A binder for this site on the nucleotidyltransferase has a mixed surface to satisfy. It must cover aliphatic side chains on helices and aromatic rings on a loop, while accommodating the lysines and carboxylates around them.

Target sequence: MSKRNYILFLNDILKSSEKILRYADDKSFEEFVGDEMLTDAVIRNLEVIGEAVKNLPAGVKQKFGDIEWKKIAGLRNTLIHEYFGIDYEVLWGIVKNKVPQLKEQVEVILKGHEM

Starting minibinder, 94 residues: GLKEFVLEKIDEIEKIADKFLKGEVDDKVVDEANDIINELIDRVKPEDKEPVKALKLLGVARRVLWMYFITKKVDKEDVKKLKKKVEEAKKSLQ

Modelled complex:
Amino acid sequence: MSKRNYILFLNDILKSSEKILRYADDKSFEEFVGDEMLTDAVIRNLEVIGEAVKNLPAGVKQKFGDIEWKKIAGLRNTLIHEYFGIDYEVLWGIVKNKVPQLKEQVEVILKGHEM
Amino acid sequence: GLKEFVLEKIDEIEKIADKFLKGEVDDKVVDEANDIINELIDRVKPEDKEPVKALKLLGVARRVLWMYFITKKVDKEDVKKLKKKVEEAKKSLQ
């Protein structure tokens, strides 16, 4: 039985996704990798997204199971962990391909689906 | 102990890498590999120098898994590098 508190976590995901997309807007890969402040800001927002997903109720994640919640929740530990450093090609791929998808998916949940 | 735990998890990653080379790749197998890496990260502390060194060698596993998330493809050359790094990690703990 899902409760309305999860809407706050969905909004956190949306807001951080929007920030990432705004920060990376019109950047080339080389510009992205070469700007430490930009990449730090993107990484911080990916950590916020991963944490928010961890707080979503299982019922919500099951209802919207076409979203890869487990992988998104893992962003903090496996993408951004200090033991491994940062693979900027992977980070860029997440920003360009997965963050826009996640933003649209969350927008759909918030606007039209039992929110 | 910790050394034995890390070696066991490295062996599990190696078996998954073998599956990847055989084309046996799906979201479930990828999730298994991610779970193994998370267990290593949770158990190994920064002061555990040899386990940390071994864990860092497995960074290629992370790349393989995330590139699968992005593209739904596994690059066999990355998997070959992973197997090589698995051998190096085992040696570093012996």

Every structure and outcome here is computed, and none comes from an experiment. Each variant is made from the best design so far, the parent, and its substitutions carry forward only if it displaces that parent. Substitutions are always in the binder.

## Variant 1

The substitutions are D to W at position 31, K to M at 56, W to K at 66 and M to W at 67. Binder W66 lies against target K71, G74, L75, T78, L79, V90 and I94, while K56 and M67 touch target Y83 and V90, respectively. Against the parent, predicted binding is at a large disadvantage. No reliable pose emerges, plausibly because lysine puts a charge in a largely nonpolar pocket.

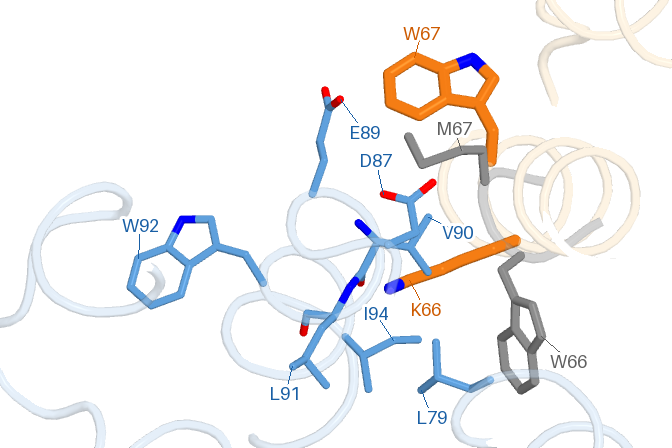
W to K at 66 and M to W at 67, overlaid on the parent's pose near target L79, V90 and I94, with old side chains gray, new ones orange and target residues blue. Throughout, dashed lines are the polar contacts of just the one model drawn; only those that persist from model to model count as bonds in the text.

## Variant 2

This combines D to S at position 31, I to E at 37, and R to L at both 62 and 63. Binder I37 touches target F84, R62 hydrogen-bonds to the target backbone, and R63 pairs with target D87 and E89. The screen predicts much weaker binding. Placement becomes uncertain; lost salt bridges or a carboxylate beside the aromatic ring could be responsible.

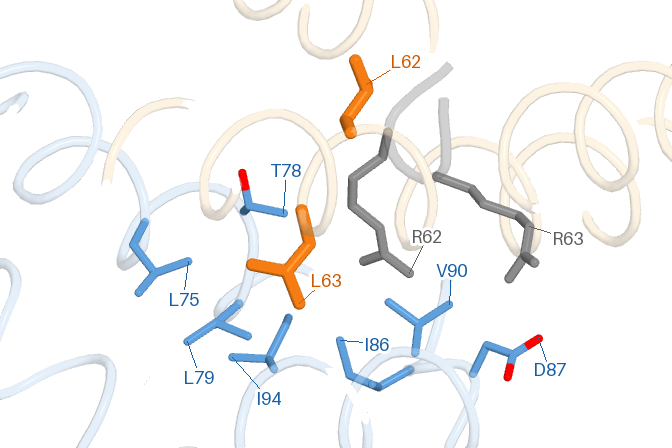
R to L at 62 and 63, with target T78, L79 and D87.

## Variant 3

Next come D to E at position 31, V to Q at 52 and W to H at 66. Binder D31 grazes target K70 and K71, and V52 rests on target Y83. Relative to the parent, the modelled association is far weaker. There is no dependable pose, perhaps because two hydrophobic contacts turn more polar.

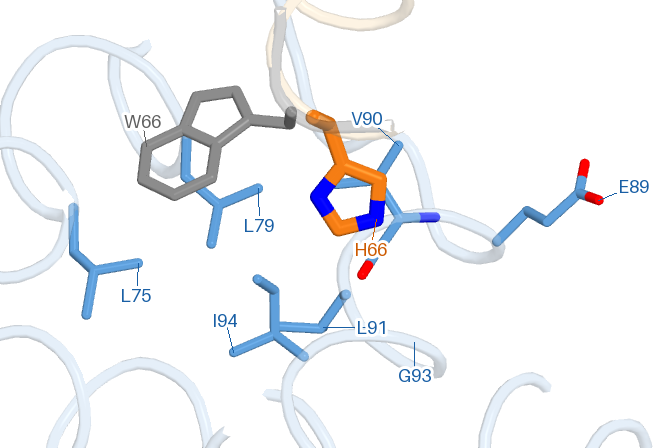
W to H at 66, overlaid on the parent's pose near target L75, L79 and V90.

## Variant 4

The changes are D to W at position 35, D to T at 42 and R to N at 63. Binder D35 pairs with target K70 and R63 with the target's carboxylates; D42 has no steady partner. The predicted effect on binding is strongly unfavorable. The binder finds no clear orientation, and losing both charge pairings is a likely cause.

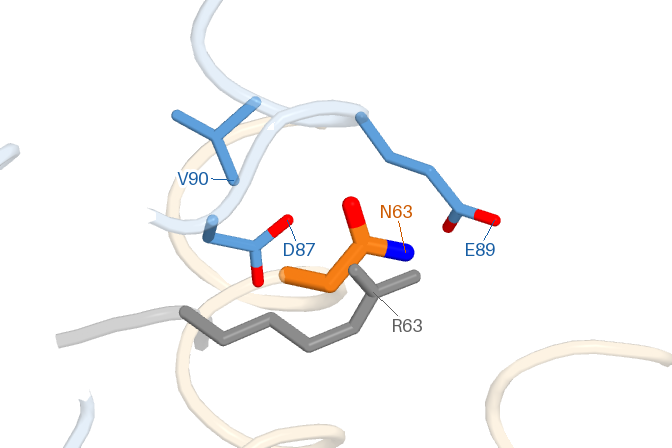
R to N at 63, with target D87, E89 and V90.

## Variant 5

Here we have D to Y at position 27, D to H at 35, G to Y at 59 and F to W at 69. Binder G59 skims target F84, and F69 sits among target E68, K71, I94 and K98. On predicted binding, the parent wins by a wide margin. New contacts are unresolved, though the added bulk may crowd the interface.

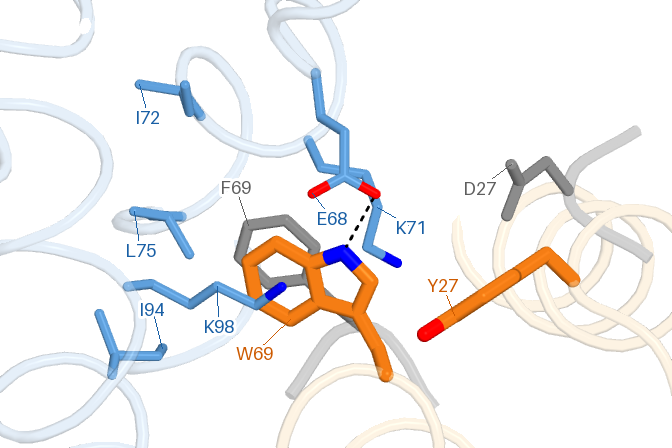
F to W at 69 and D to Y at 27, with target E68, K71 and K98.

## Variant 6

This variant makes I to Y at position 41, L to P at 55 and I to R at 70. Binder I41 and L55 share target F84, while I70 covers target V90, G93, I94 and N97. Binding is predicted to weaken sharply. No pose is trustworthy; proline may disrupt the binder's third helix, and arginine probably suits the nonpolar patch poorly.

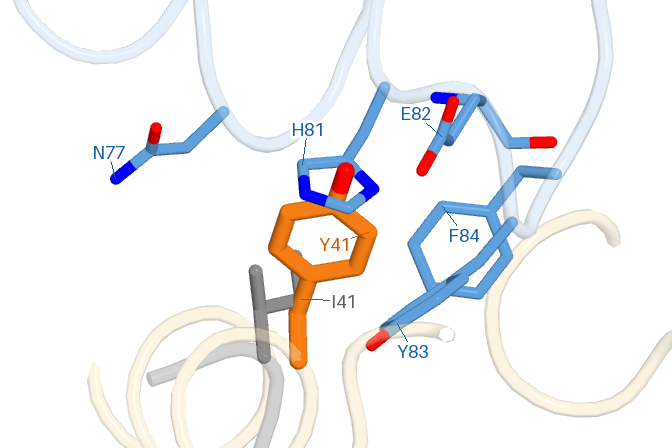
I to Y at 41, overlaid on the parent's pose near target H81, Y83 and F84.

## Variant 7

The substitutions are D to N at position 35, R to P at 63 and F to R at 69, replacing two salt-bridging residues and the ring beside target K71 and K98. The computed association falls far below the parent's. The geometry is unsettled, with a helical proline and an arginine facing lysines both reasonable suspects.

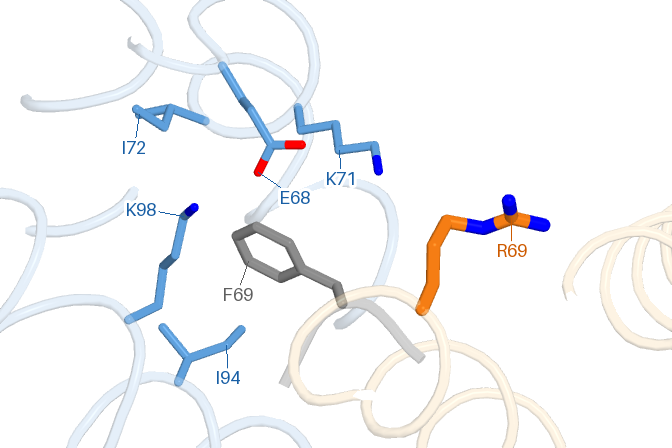
F to R at 69, with target E68, K71 and K98.

## Variant 8

Take D to W at positions 27 and 31, plus N to H at 38. Binder D27 sits near the like charge of target E68, and N38 brushes target N77 and T78. The expected effect on binding is very unfavorable. No convincing pose results, and the sparse original contacts do not explain why.

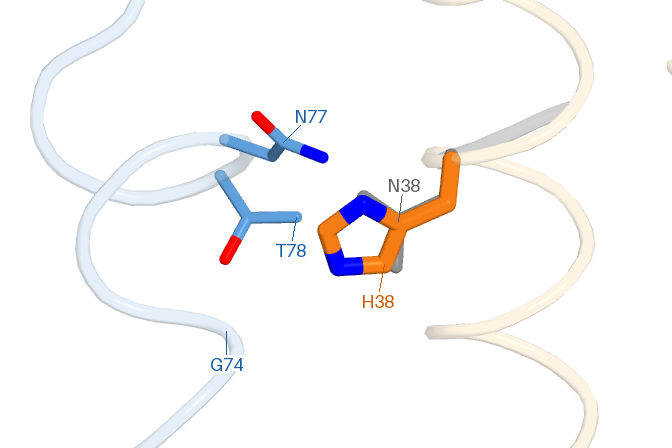
N to H at 38, overlaid on the parent's pose near target G74, N77 and T78.

## Variant 9

This groups I to Q at position 41, R to N at 62 and W to F at 66. Binder I41 and R62 both contact target F84, and W66 hydrogen-bonds to target T78. Predicted binding heavily favors the parent. Docking is ambiguous; phenylalanine cannot donate that hydrogen bond, and the two amides may cover the target's ring poorly.

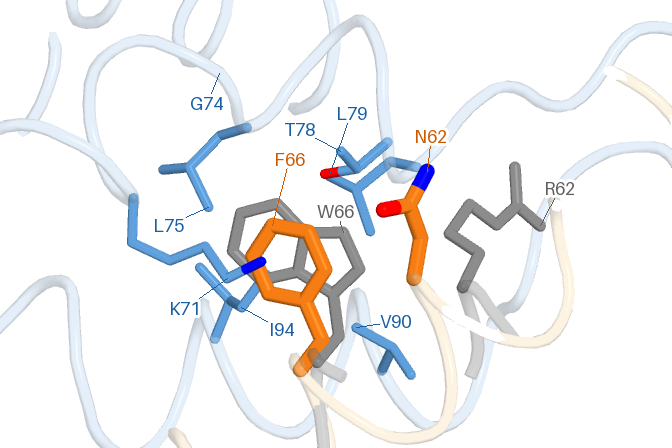
W to F at 66 and R to N at 62, with target L75, T78 and L79.

## Variant 10

Now come N to T at position 38, K to Y at 45 and W to N at 66. Binder N38 and K45 make only glancing contact, whereas W66 fills the pocket between target helices. The screen predicts a large loss of binding. No firm pose remains, possibly because asparagine leaves much of that pocket empty.

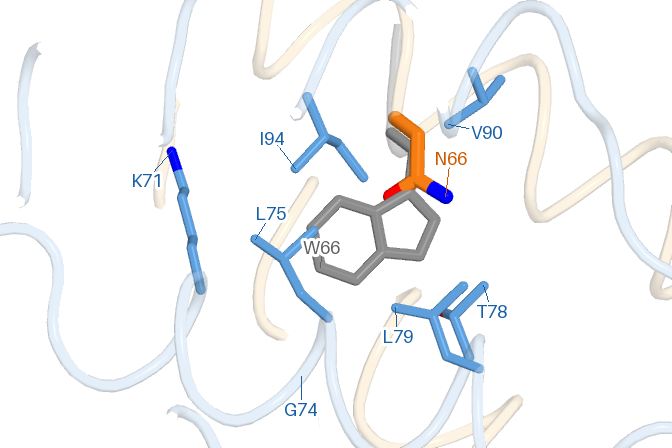
W to N at 66, with target L75, V90 and I94.

## Variant 11

The changes are N to Q at position 38, I to Y at 41 and I to S at 70. Binder I41 meets target H81 and F84, and I70 covers the patch around target G93. Compared with the parent, the modelled association weakens greatly. Contacts cannot be assigned, but serine likely gives up useful packing.

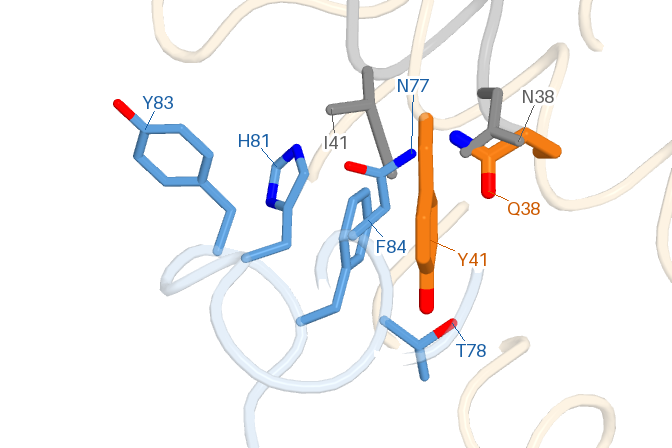
I to Y at 41 and N to Q at 38, with target N77, H81 and F84.

## Variant 12

This combines N to D at position 38, V to F at 52, R to I at 62 and W to Y at 66. Binder N38 grazes target N77, V52 touches target Y83, R62 bonds to the backbone of target T78, L79 and G85, and W66 occupies the pocket. The predicted effect on binding is strongly favorable, and this becomes the parent.

Binder D38 now hydrogen-bonds to target N77, F52 lies on target Y83, and I62 meets target T78 and F84. Binder Y66 bonds to the backbone of target K71 and L75 while touching L75 and V90. Elsewhere, binder D27 and V30 gain contact with target K71, and P46 with target Y83.

Tyrosine may suit the pocket by offering a ring for its walls and a hydroxyl for its backbone. Arginine's hydrogen bonds at 62 are evidently dispensable in this combination, but no single substitution can take the credit.

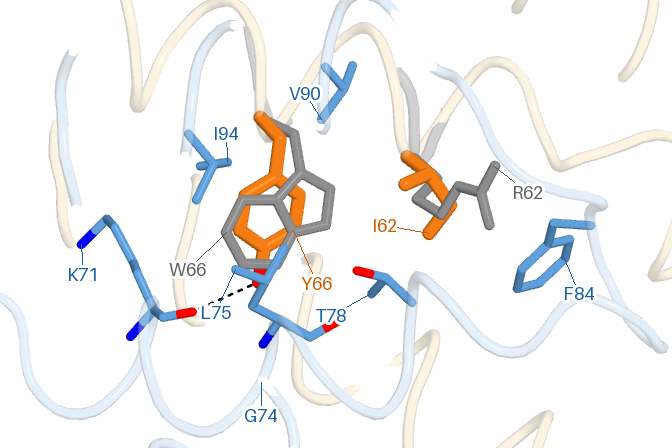
W to Y at 66 and R to I at 62, with target K71, L75, T78 and F84.

## Variant 13

The substitutions are L to T at position 55, L to F at 58, M to V at 67 and K to W at 72. Binder L55 contacts target Y83 and F84, M67 touches target V90, and K72 pairs with target E68. In predicted binding, the parent holds a large advantage. The pose is indeterminate; shorter side chains at 55 and 67 and a lost salt bridge may contribute.

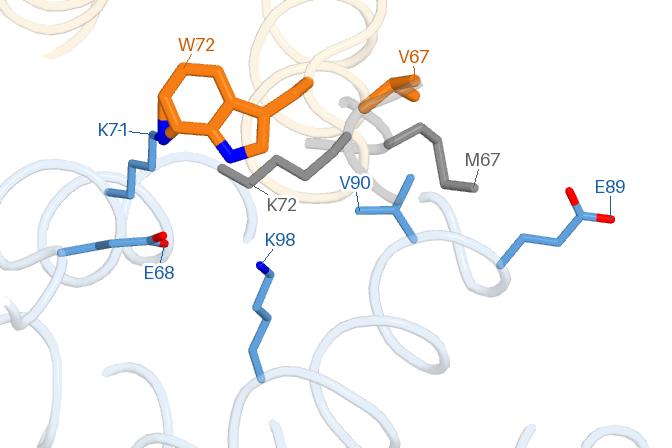
K to W at 72 and M to V at 67, with target E68, V90 and K98.

## Variant 14

Next are D to E at position 38, L to M at 55, R to E at 63 and F to G at 69. Binder D38 bonds to target N77, and R63 bridges target D87 and E89. Binding is predicted to drop steeply. No reliable arrangement appears, consistent with acid facing acid at 63 and a missing ring at 69.

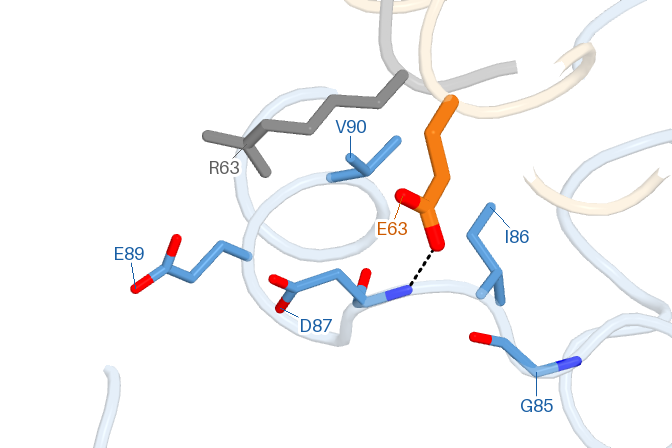
R to E at 63, with target D87, E89 and V90.

## Variant 15

This makes V to P at position 30, D to N at 38, L to F at 55 and F to Y at 69. Binder V30 and F69 both lean on target K71. The computed association is much weaker than the parent's. With no secure pose, the cause is open, though proline in the second helix could mask the gentler changes.

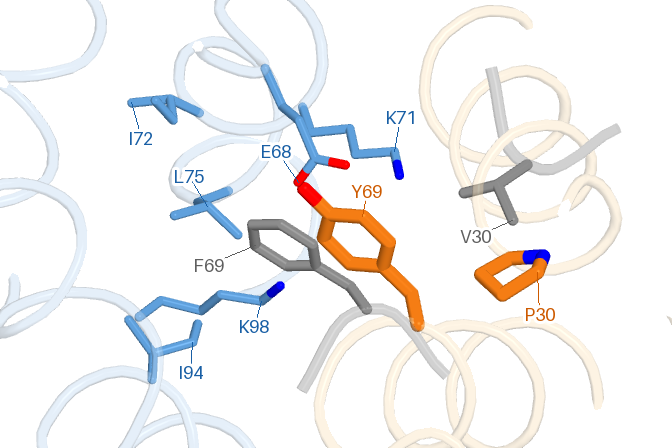
F to Y at 69 and V to P at 30, with target E68, K71 and K98.

## Variant 16

Here we have I to V at position 41, F to K at 52 and K to T at 56. All three border target Y83, K56 only lightly, and I41 also touches target N77 and F84. The expected effect on binding is heavily unfavorable.

Binder V41 touches target I80 instead, K52 scarcely reaches target Y83, and T56 has no steady partner. Binder D27 and F69 also lose packing against target K71 and I94, respectively. Uncovering the aromatic loop may loosen the whole interface.

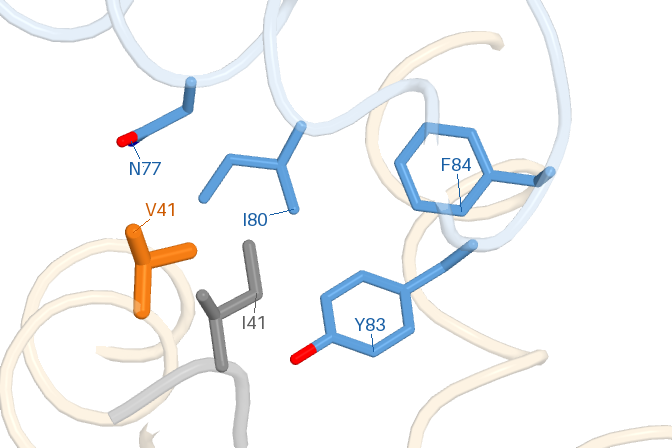
I to V at 41, with target N77, I80, Y83 and F84.

## Variant 17

The changes are I to G at position 37, R to M at 63, F to L at 69 and I to V at 70. The originals contact target F84, D87, K98 and I94, respectively, among others. Predicted binding puts the parent far ahead. The binder cannot be placed with confidence, plausibly because three hydrophobes shrink as the arginine's charge disappears.

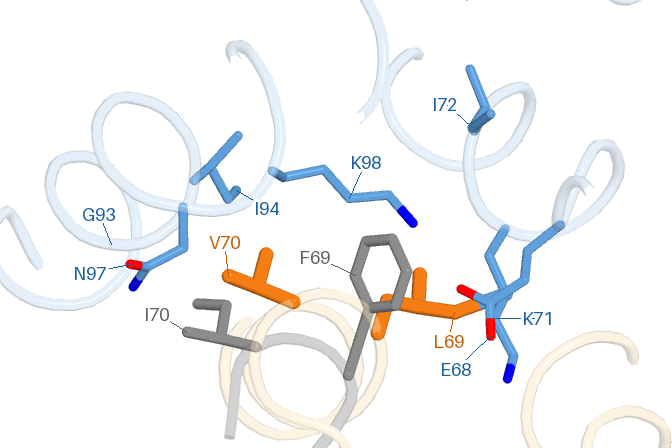
I to V at 70 and F to L at 69, with target G93, I94 and K98.

## Variant 18

This groups N to Q at position 34, V to M at 60 and K to E at 80. Binder N34 just reaches target K71 and T78; the other two have no steady target contact. The screen predicts stronger binding, so all three pass into the new parent.

Binder Q34 lies along target K70 and K71, hydrogen-bonding to the former's backbone and to the latter. Binder D38 gains a hydrogen bond to target T78, and Y66 gains contact with target L79 but loses its bond to the L75 backbone. Binder D27 gives up its packing and salt bridge with target K71. Glutamine's extra reach is a plausible explanation, since binder M60 and E80 still lack steady partners, but it is not tested alone.

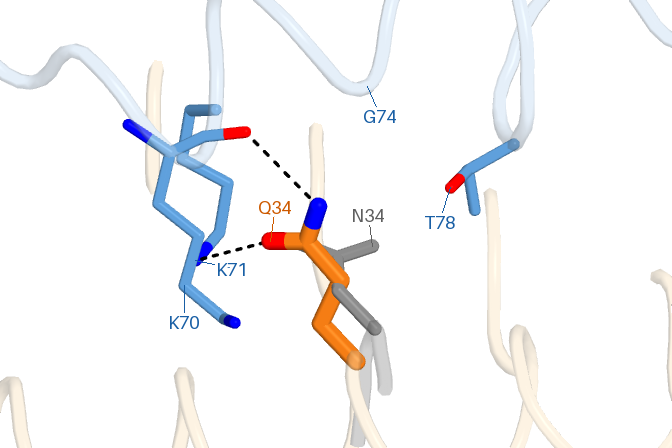
N to Q at 34, with target K70, K71, G74 and T78.

## Variant 19

The substitutions are D to E at position 31, R to I at 63 and F to L at 69. Binder D31 now pairs with target K71, R63 with target D87 and E89, and F69 touches target E68, K71 and K98. Relative to the parent, the modelled association weakens greatly. No clear pose survives, perhaps because the arginine's salt bridges and the aromatic ring go together.

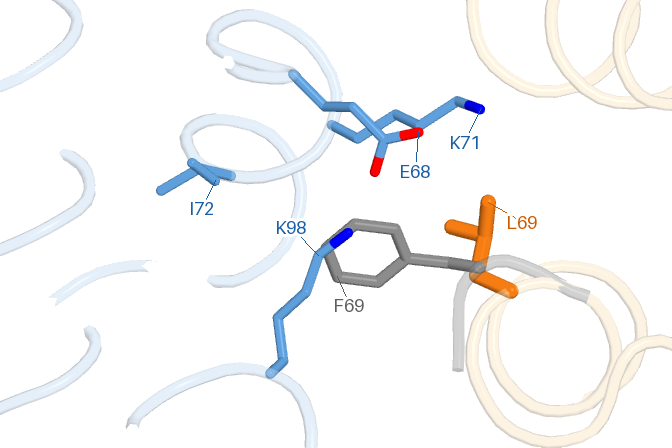
F to L at 69, with target E68, K71 and K98.

## What the target wants

The best design is variant 18, which inherits the substitutions of variant 12 and is predicted to bind far better than the start.

Final sequence: GLKEFVLEKIDEIEKIADKFLKGEVDDKVVDEAQDIIDELIDRVKPEDKEPFKALKLLGMAIRVLYMYFITKKVDKEDVEKLKKKVEEAKKSLQ

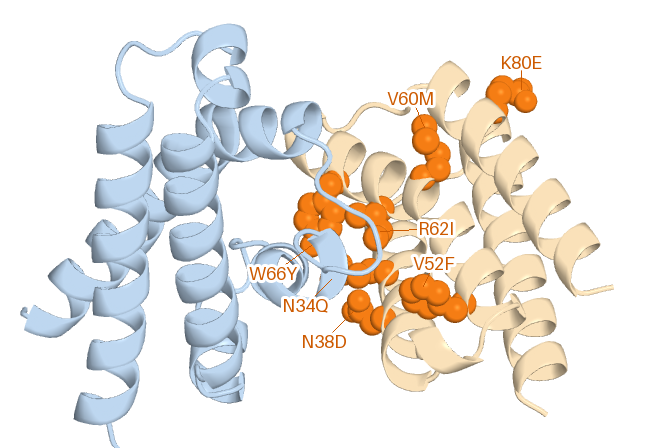
The final complex, with the target pale blue, the binder pale orange and side chains that differ from the start as orange spheres.

The predictions favor a hydrophobic center in two parts. Binder I41, P46, F52, L55 and I62 cover the target's Y83 and F84 loop, while binder Y66, M67, F69 and I70 cover the target's helices. The favored residue at 66 is tyrosine, whose ring packs in the pocket while it hydrogen-bonds to the backbone of target K71 and G74.

Around that center, they favor matched polar groups: aspartates at 31 and 35 for target K71 and K70, glutamine at 34 for the same lysines, aspartate at 38 for target T78, arginine at 63 for target D87 and E89, and lysine at 72 for target E68.

They disfavor helical prolines, smaller or charged replacements in the hydrophobic center, and broken salt bridges. Every variant replacing binder I41, L55, R63, F69 or I70 fares much worse. Because all substitutions come in groups, these are good positions to preserve first, although none is shown to be essential by itself.